Designing a nanobody against the glyceraldehyde dehydrogenase medium chain

The target is the glyceraldehyde dehydrogenase medium chain (cutB) of Sulfolobus acidocaldarius.

Target sequence: MYPPEFSYVRAESLQEALKFLEGNDNTRPLAGGQSLIPMLKLRVLSPDYILDINRLNELNYVKTSLNGVSIGALTRYHDILSNDIVKSKVPLMHHATRTIGDMQVRNMGTIGGAISNADPASDMPVVLTALNATIILSSASGSRSVKALDFFKGPFTTDTNKGELVTQIEVPVLDGYKTVYKKVVRRAGDYALASVALAIKLKGNEIEDIKLAYGGVHDKPFRAMEVEKNVIGKKLNDDLVKDIASKVSSQINPPSDHRGSSWYRREVVKVLTMKAFKEVA

Starting nanobody, numbered sequentially along the chain: QVQLVESGGGVVQPGRSLRLSCAASGFTFSDYAMGWYRQAPGKQRELVAWIYPSGGSTYYADSVKGRFTISRDNSKNTMYLQMNSLKPEDTAVYYCARGDWSLPDYFDYWGQGTQVTVSS

Backbone model:
Amino acid sequence: MYPPEFSYVRAESLQEALKFLEGNDNTRPLAGGQSLIPMLKLRVLSPDYILDINRLNELNYVKTSLNGVSIGALTRYHDILSNDIVKSKVPLMHHATRTIGDMQVRNMGTIGGAISNADPASDMPVVLTALNATIILSSASGSRSVKALDFFKGPFTTDTNKGELVTQIEVPVLDGYKTVYKKVVRRAGDYALASVALAIKLKGNEIEDIKLAYGGVHDKPFRAMEVEKNVIGKKLNDDLVKDIASKVSSQINPPSDHRGSSWYRREVVKVLTMKAFKEVA
Amino acid sequence: QVQLVESGGGVVQPGRSLRLSCAASGFTFSDYAMGWYRQAPGKQRELVAWIYPSGGSTYYADSVKGRFTISRDNSKNTMYLQMNSLKPEDTAVYYCARGDWSLPDYFDYWGQGTQVTVSS
Repeated sequence: MYPPEFSYVRAESLQEALKFLEGNDNTRPLAGGQSLIPMLKLRVLSPDYILDINRLNELNYVKTSLNGVSIGALTRYHDILSNDIVKSKVPLMHHATRTIGDMQVRNMGTIGGAISNADPASDMPVVLTALNATIILSSASGSRSVKALDFFKGPFTTDTNKGELVTQIEVPVLDGYKTVYKKVVRRAGDYALASVALAIKLKGNEIEDIKLAYGGVHDKPFRAMEVEKNVIGKKLNDDLVKDIASKVSSQINPPSDHRGSSWYRREVVKVLTMKAFKEVA
Repeated sequence: QVQLVESGGGVVQPGRSLRLSCAASGFTFSDYAMGWYRQAPGKQRELVAWIYPSGGSTYYADSVKGRFTISRDNSKNTMYLQMNSLKPEDTAVYYCARGDWSLPDYFDYWGQGTQVTVSS
């Protein structure tokens, strides 16, 4: 094995995994089914160890909690999609999960793996940012909480310190909100060119509260906080939605790449924003 | 069309500093992530650092973290790599690269490279 590639290690308990991470630098945790980490990404990162944590069944759960819904980091997408607690209490997450990849990706992918990878075009980071979910990071010496707004630091970059592992996500229940998730992809199963997560609470036709986040169009999930604050108390109508779409489009920082140009992503964001508000109106 | 021209390489003693520059042309520089790769003799290329189009987010390989600083000036279409506390292990050809997040390797164009040699 050494020196060409990496050493493969399997943890049988959370304590064992955390102790290994504490003692061994340049280790990449493996979360998911039988899928291998893409070899091209391994060549870019060149880890010394792959730590397989797939046997940590204590991290596979969905439970109600005092603050909302607690989800273990190894919970698979297909289990999130089929979960009645998520469907009824966190419909935004349910809707977003339905858009993720094909069935094989949903069967193999985990929520903890997705947010730890932090691909700017990934769906789950956008949802968690819209909800400002709480992410639990565990190490051999203890645990800490980080809000999603503080967790995603940039492309493929999170607030995870050495020796830490994402173990749980806590998601708030937003009673009285209407929610929608929409995205545009180049091809079915691809990551998004752009995506939007909207949660809105209306009193009559007036905006009482709003949470608006975008993916694929900034260095990290973009929460449109200035726009959110400026529209509280206003009546939801077509002119306001056009103004929101224009302001968000001017505030994002989309890259150009093979999926789409920066200019195209700005236009997609305008259309997605208008479609999202139309669905909740 | 796309051109990336590196400069600033040279021979230096361990512990010293160098600043690399990458002049870009043929595309809208401010729309693209940019990065530095290096390749030592007989070894594969490795990512050293990258920087987001706005300059707000950066990445560093563990081997250079804390010693190297990537930056960009979008008004001059130029990216930089400040390399402090240089070590013999940093000896390599350094390549400027343009980012493409949709590709498996995340970069689609490279410059010709500039040699950095750290020796006593």

All structures and outcomes described here are computed predictions, untested by experiment.

Round 1 changes the binder's A to Y at position 33 and S to D at position 54, giving a variant predicted to bind far more loosely than the starting design. Beforehand, A33 in CDR1 has no steady target contact, while S54 in CDR2 hydrogen-bonds to the target's N253. The variant cannot be placed reliably on the target, so its contacts cannot explain the loss. Both edits are dropped.

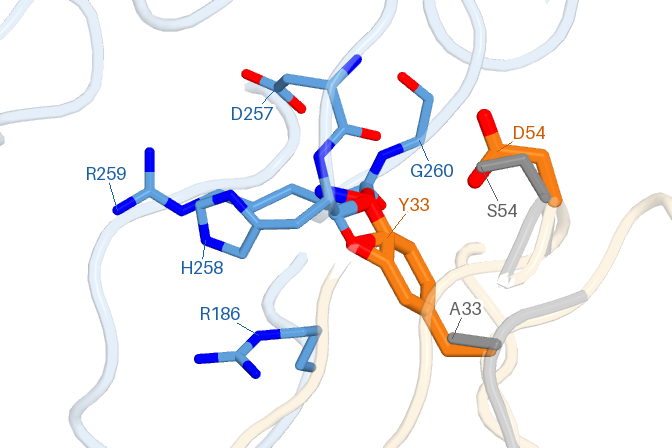
A to Y at position 33 and S to D at position 54, with the old binder laid onto the new pose, old side chains in gray, new ones in orange, and target R186 and D257 to G260 in blue. Each close-up shows one of several predicted models, with close polar atoms joined by dashes; some don't hold up in repeat predictions, and the text doesn't count them.

In round 2, A to H at position 33 is predicted to leave binding about unchanged. Histidine is larger and more polar than alanine, yet it too finds no lasting partner on the target. The starting design stays.

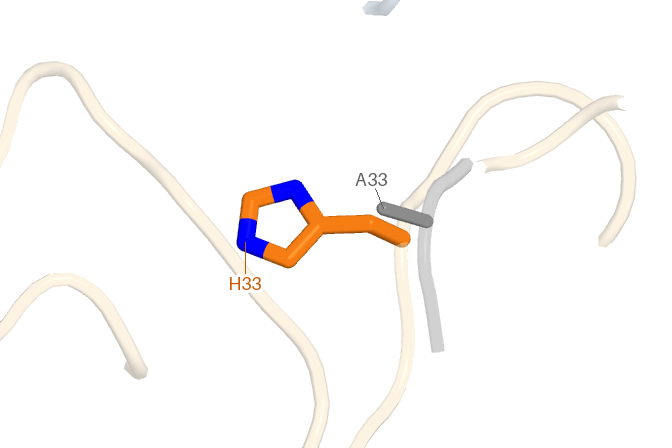
A to H at position 33, with no target residue near enough to draw.

Assuming the binder acquires A to Y at position 33 and G to S at position 99 in round 3, the complex is expected to be about as stable as before. Y33 reaches the target's P155 and P255, while S99 gives up glycine's faint contact with target S256. The pose shifts, and binder Y52 loses its packing on P155 and its hydrogen bond to the target's H218 backbone, perhaps cancelling the gain. Neither edit is kept, but the tolerance of Y33 casts suspicion on D54 in round 1.

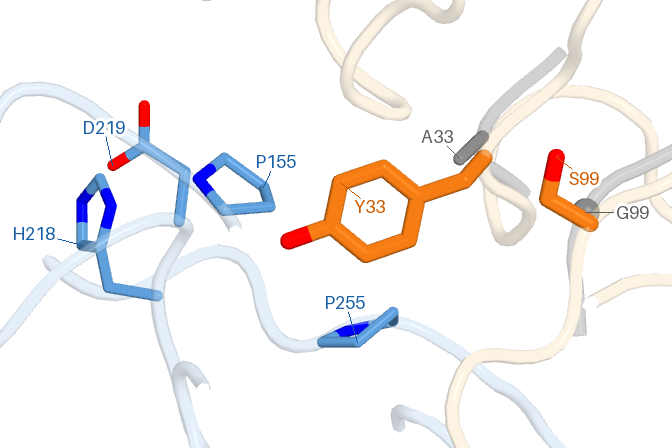
A to Y at position 33 and G to S at position 99, with target P155, H218, D219 and P255.

Round 4 combines A to Y at position 33, D to S at position 105 and Y to F at position 106. Think of the set as a predicted upgrade to binding. Y33 again lies against the target's P155 and P255. In CDR3, F106 keeps tyrosine's contact with target F156 and adds V44, plausibly because a ring without a hydroxyl suits these nonpolar side chains. Position 105 merely grazes target L42 instead of L40. No edit can be credited alone, and all three enter the best design so far.

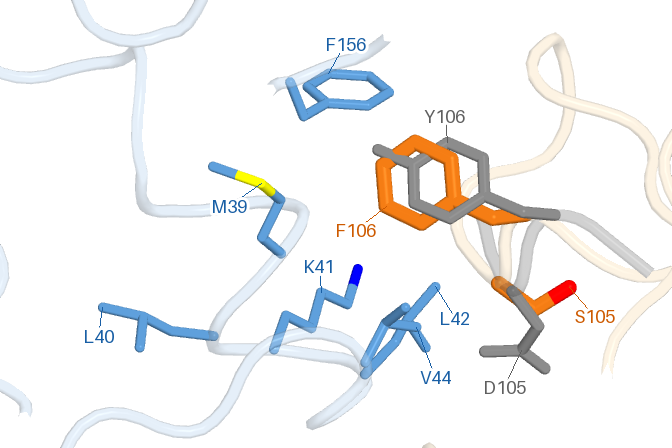
Y to F at position 106 and D to S at position 105, with target L40, L42, V44 and F156.

The round 5 variant, with Y to F at position 32, Y to F at position 52 and S to T at position 102, is predicted to bind worse than the best design so far. Positions 32 and 102 keep their contacts. F52 retains its packing but, lacking the hydroxyl, loses the hydrogen bonds to the target backbone at H218, D219 and N253. The pose shifts, taking binder Y33 off the prolines and F106 off target V44. The missing hydroxyl at 52 is the likeliest cause, though it is not tested alone. The edits are discarded.

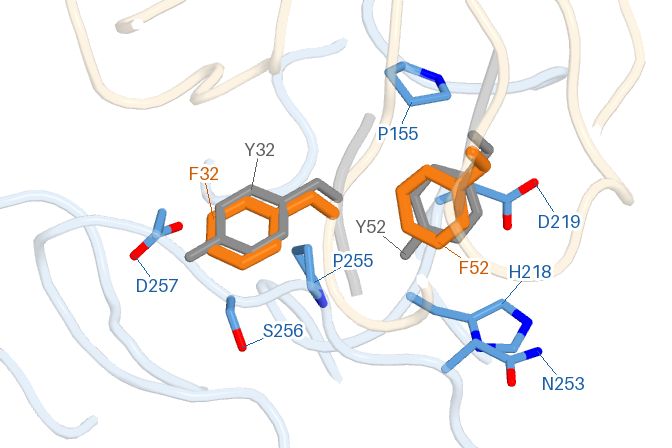
Y to F at positions 52 and 32, with target P155, H218, D219, N253 and S256.

Round 6 brings Y to M at position 33, P to F at position 53, S to K at position 57 and W to F at position 101, and predicted binding is far looser. The replaced residues cover much of the site: Y33 and P53 share the target's P255, S57 hydrogen-bonds to its D219, and W101 rests on its P120 and F156. No trustworthy pose emerges for the variant, so the damage cannot be traced to one edit, and none is kept.

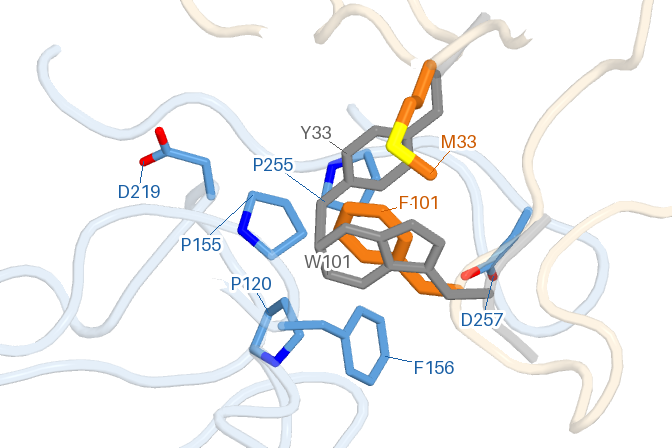
W to F at position 101 and Y to M at position 33, with target P120, P155, F156 and P255.

In round 7, W to F at position 101, S to T at position 102, S to D at position 105 and F to W at position 106 are predicted to make a slightly better binder. The smaller F101 keeps target F156 but lets go of P120. T102 trades a hydrogen bond to target H258 for packing on D257, and D105 only skims the surface. W106 spreads across the target's helical K41, V44 and L45, where its broad ring may bury more nonpolar surface than phenylalanine does. All four edits carry forward and share the credit.

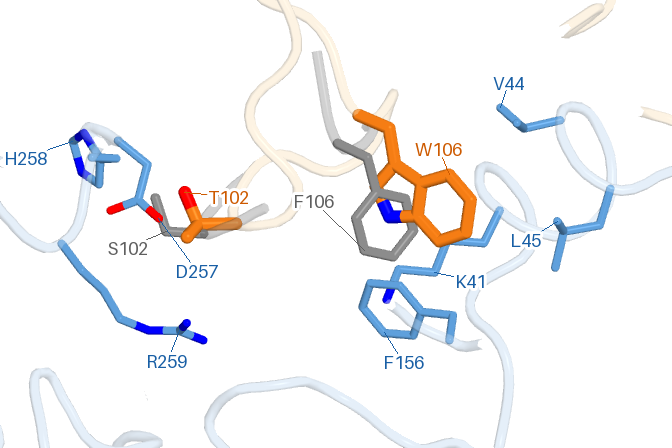
F to W at position 106 and S to T at position 102, with target K41, V44, L45 and D257 to R259.

With S to K at position 54, G to S at position 55 and T to S at position 102 in round 8, the modelled complex is about as stable as before. K54 still leans on the target's N253 but brings a positive charge near its R266. S55 and S102 gain hydrogen bonds to target D219 and H258, respectively, while binder Y33 leaves target P155. New surface hydrogen bonds may gain little because they replace bonds to water. The round 7 design stands.

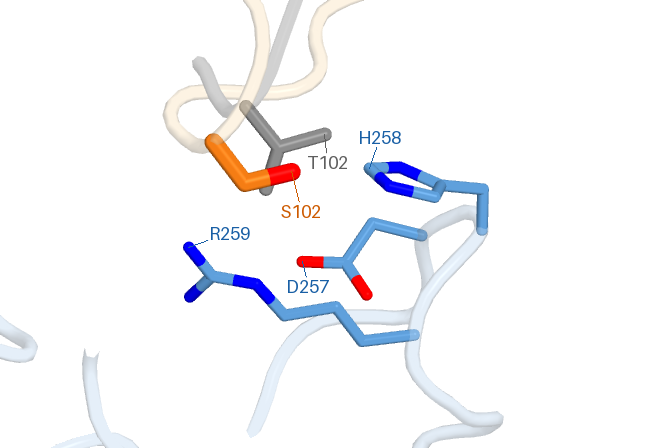
T to S at position 102, with target D257, H258 and R259.

Round 9 pairs T to S at position 102 with Y to P at position 109, best thought of as neutral for predicted binding. S102 again exchanges packing on target D257 for a hydrogen bond to H258, and neither residue at 109 steadily meets the target. Binder S57 gains a hydrogen bond to the target's K153 backbone, and binder D105 a salt bridge to its R43, without evident benefit. Neither edit is retained.

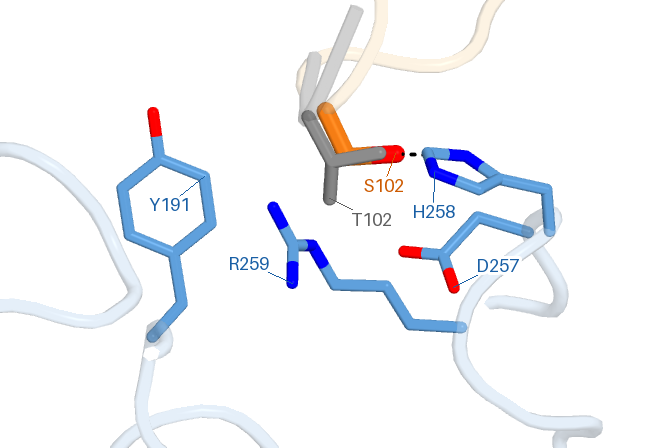
T to S at position 102, with target Y191 and D257 to R259.

The round 10 variant, W to Y at position 50 with T to S at position 102, is expected to bind about equally well. The binder's W50, in CDR2, touches target P155 and F156, whereas Y50 keeps only P155 and hydrogen-bonds to its backbone. S102 and the D105 salt bridge behave as in round 9, and binder S54 slips off target N253. Polar gains seem to balance lost packing, and the edits are set aside.

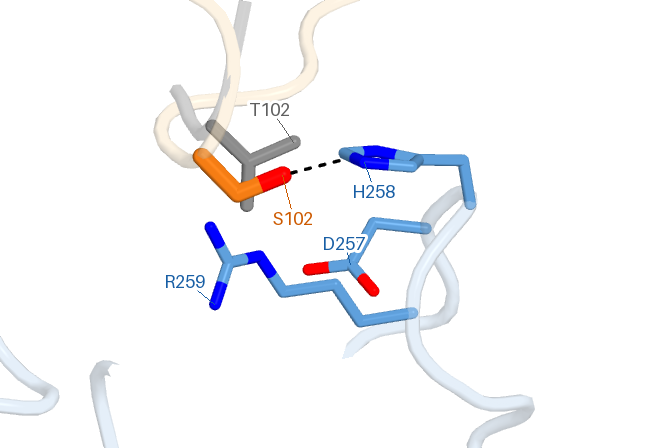
T to S at position 102, beside target D257, H258 and R259.

Round 11 introduces D to E at position 31 and S to R at position 54, and predicted binding is tighter than in the best design so far. E31 preserves aspartate's hydrogen bonds with target S256 and its packing on S262. The long R54 adds hydrogen bonds to the target's N253 and P254 backbone, which may outweigh the like charge of nearby R266. Binder P53 also bonds to N253 through its backbone, and binder D108 meets target H258. Both edits are kept, their separate contributions unknown.

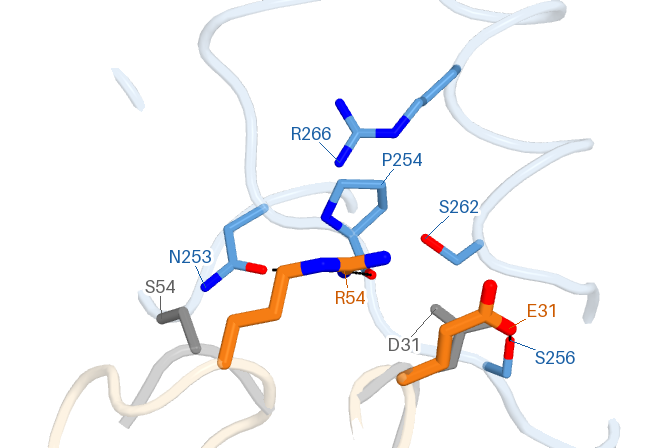
D to E at position 31 and S to R at position 54, with target N253, P254, S256, S262 and R266.

In round 12, F to W at position 101 and W to D at position 106 are predicted to leave a far poorer binder. D106 forms a salt bridge with target R43 but abandons tryptophan's packing on K41, V44, L45 and F156. In the shifted pose, W101 sits on target Y191 and D257 to R259 instead of P155 and F156, and binder D100 loses contacts with D257 and H258. Earlier designs accommodate W101, so a small, charged residue on a largely nonpolar patch is the stronger suspect. Both edits are rejected.

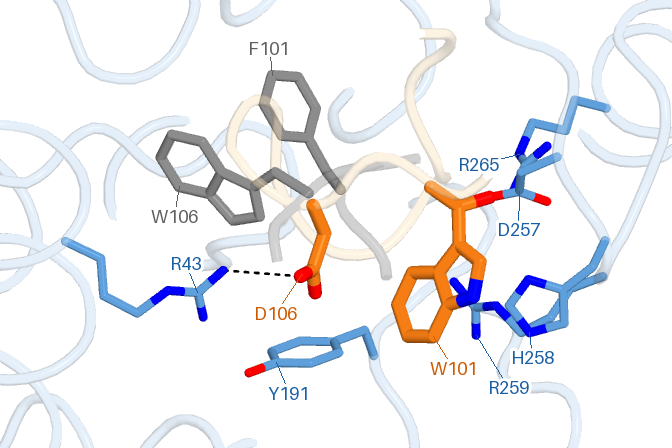
F to W at position 101 and W to D at position 106, with the old binder laid onto the new pose near target R43, Y191 and D257 to R259.

If the binder takes E to D at position 31, T to S at position 102 and L to F at position 103 in round 13, the complex is expected to stay about as stable. D31 keeps the hydrogen bonds to target S256, and F103 rests on target H258 much as leucine does. S102 bonds to H258 but leaves D257 and R259. Binder D105 forms a salt bridge with target R43, while binder D108 loses its contact. The exchanges appear even, and the round 11 design remains.

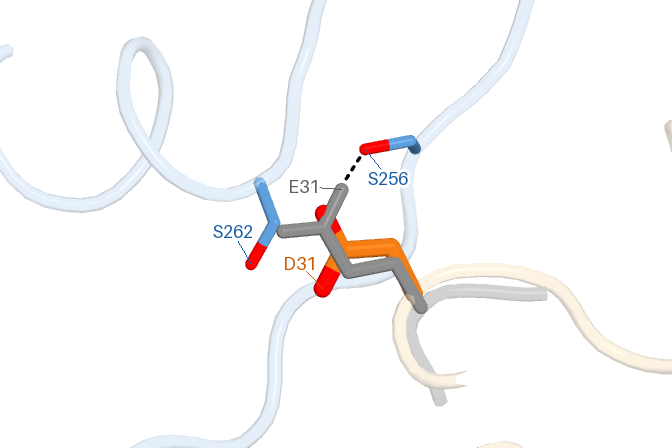
E to D at position 31, with target S256 and S262.

Think of round 14, E to D at position 31 with R to K at position 54, as neutral for predicted binding. D31 keeps the backbone bond to target S256, and K54 lies on target N253 without arginine's hydrogen bonds. Binder W106 and D108 lose touch with target K41 and H258, respectively. The contacts do not explain why this costs so little, which cautions against crediting round 11 to arginine's bonds alone. Neither edit is adopted.

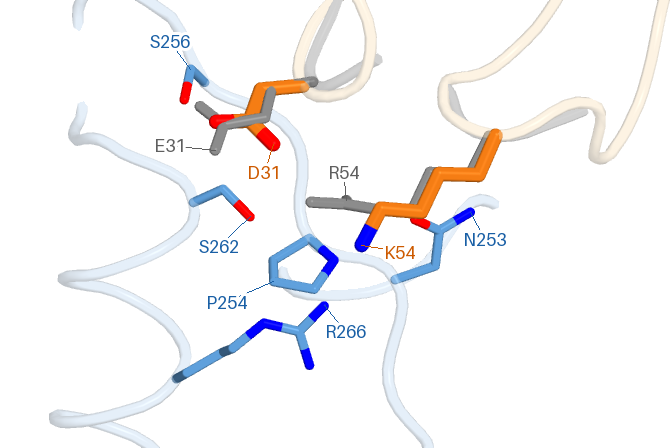
E to D at position 31 and R to K at position 54, with target N253, P254, S256, S262 and R266.

The round 15 variant, Y to F at position 33, is predicted to bind slightly better. By now Y33 has no steady target contact, and F33 makes none either. The small gain belongs to this edit alone, although the contacts offer no reason for it. F33 is carried forward.

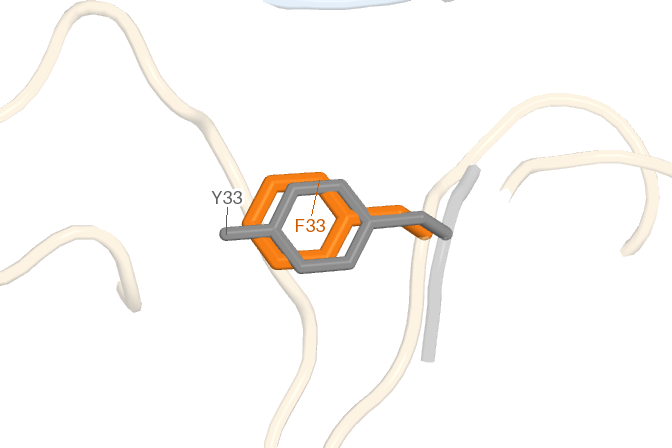
Y to F at position 33, with no target residue near enough to draw.

Round 16 changes D to V at position 105, and modelled binding is looser than in the best design so far. Both side chains only brush the target, and the losses appear elsewhere in CDR3. Binder D100 and L103 stop packing on target H258, and binder T102 leaves target D257, though it gains a hydrogen bond to H258. Since aspartate and serine both occur here in improved designs, the branched, nonpolar valine may disturb the loop's shape. The edit is dropped.

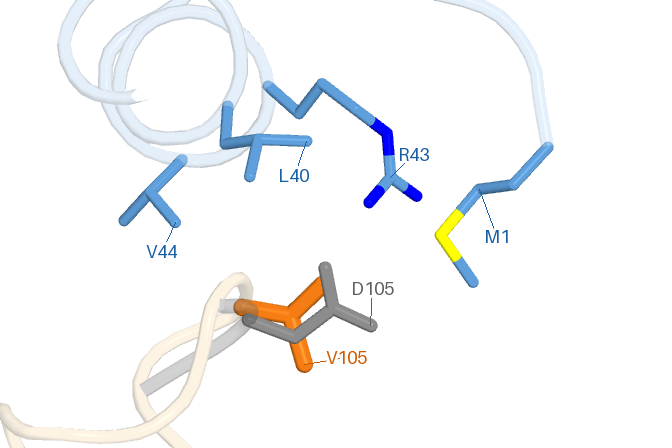
D to V at position 105, with target M1, L40, R43 and V44.

The best design overall comes from round 15 and is predicted to bind far better than the start, with a confidently modelled interface. It differs from the starting nanobody by E31, F33, R54, F101, T102 and W106.

Final sequence: QVQLVESGGGVVQPGRSLRLSCAASGFTFSEYFMGWYRQAPGKQRELVAWIYPRGGSTYYADSVKGRFTISRDNSKNTMYLQMNSLKPEDTAVYYCARGDFTLPDWFDYWGQGTQVTVSS

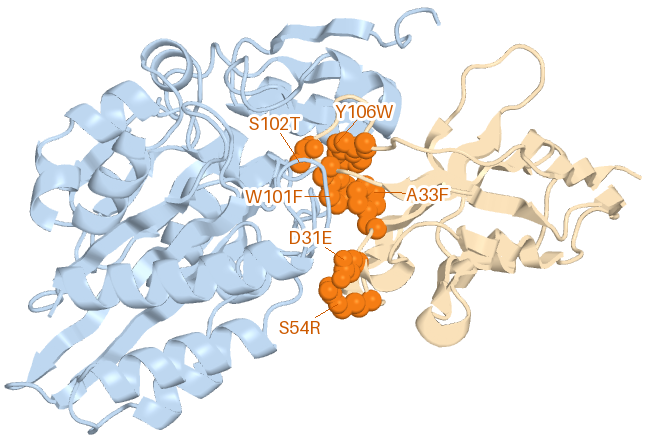
The whole final complex, with the target in pale blue, the binder in pale orange and side chains that differ from the start as orange spheres.

The predictions favor a binder that covers this target's nonpolar surface with aromatic rings: F101 on target P155 and F156, tryptophan or tyrosine at 50 on P155, and a large ring at 106 across target K41, V44, L45 and F156. In CDR2 they favor Y52, with its hydroxyl bound to the target backbone, alongside P53 on target P255, S57 bonded to target D219, and arginine or lysine at 54 beside target N253. Either acidic residue serves at binder position 31, whose backbone pairs with target S256, and phenylalanine has a slight edge over tyrosine at 33. The target's D257 to R259 loop is held by binder D100, threonine or serine at 102, and leucine or phenylalanine at 103.

The predictions disfavor valine at binder position 105 and, less certainly because these edits come with others, aspartate at 54 or 106 and phenylalanine at 52. They also give little reason to trade established packing for an extra hydrogen bond or salt bridge.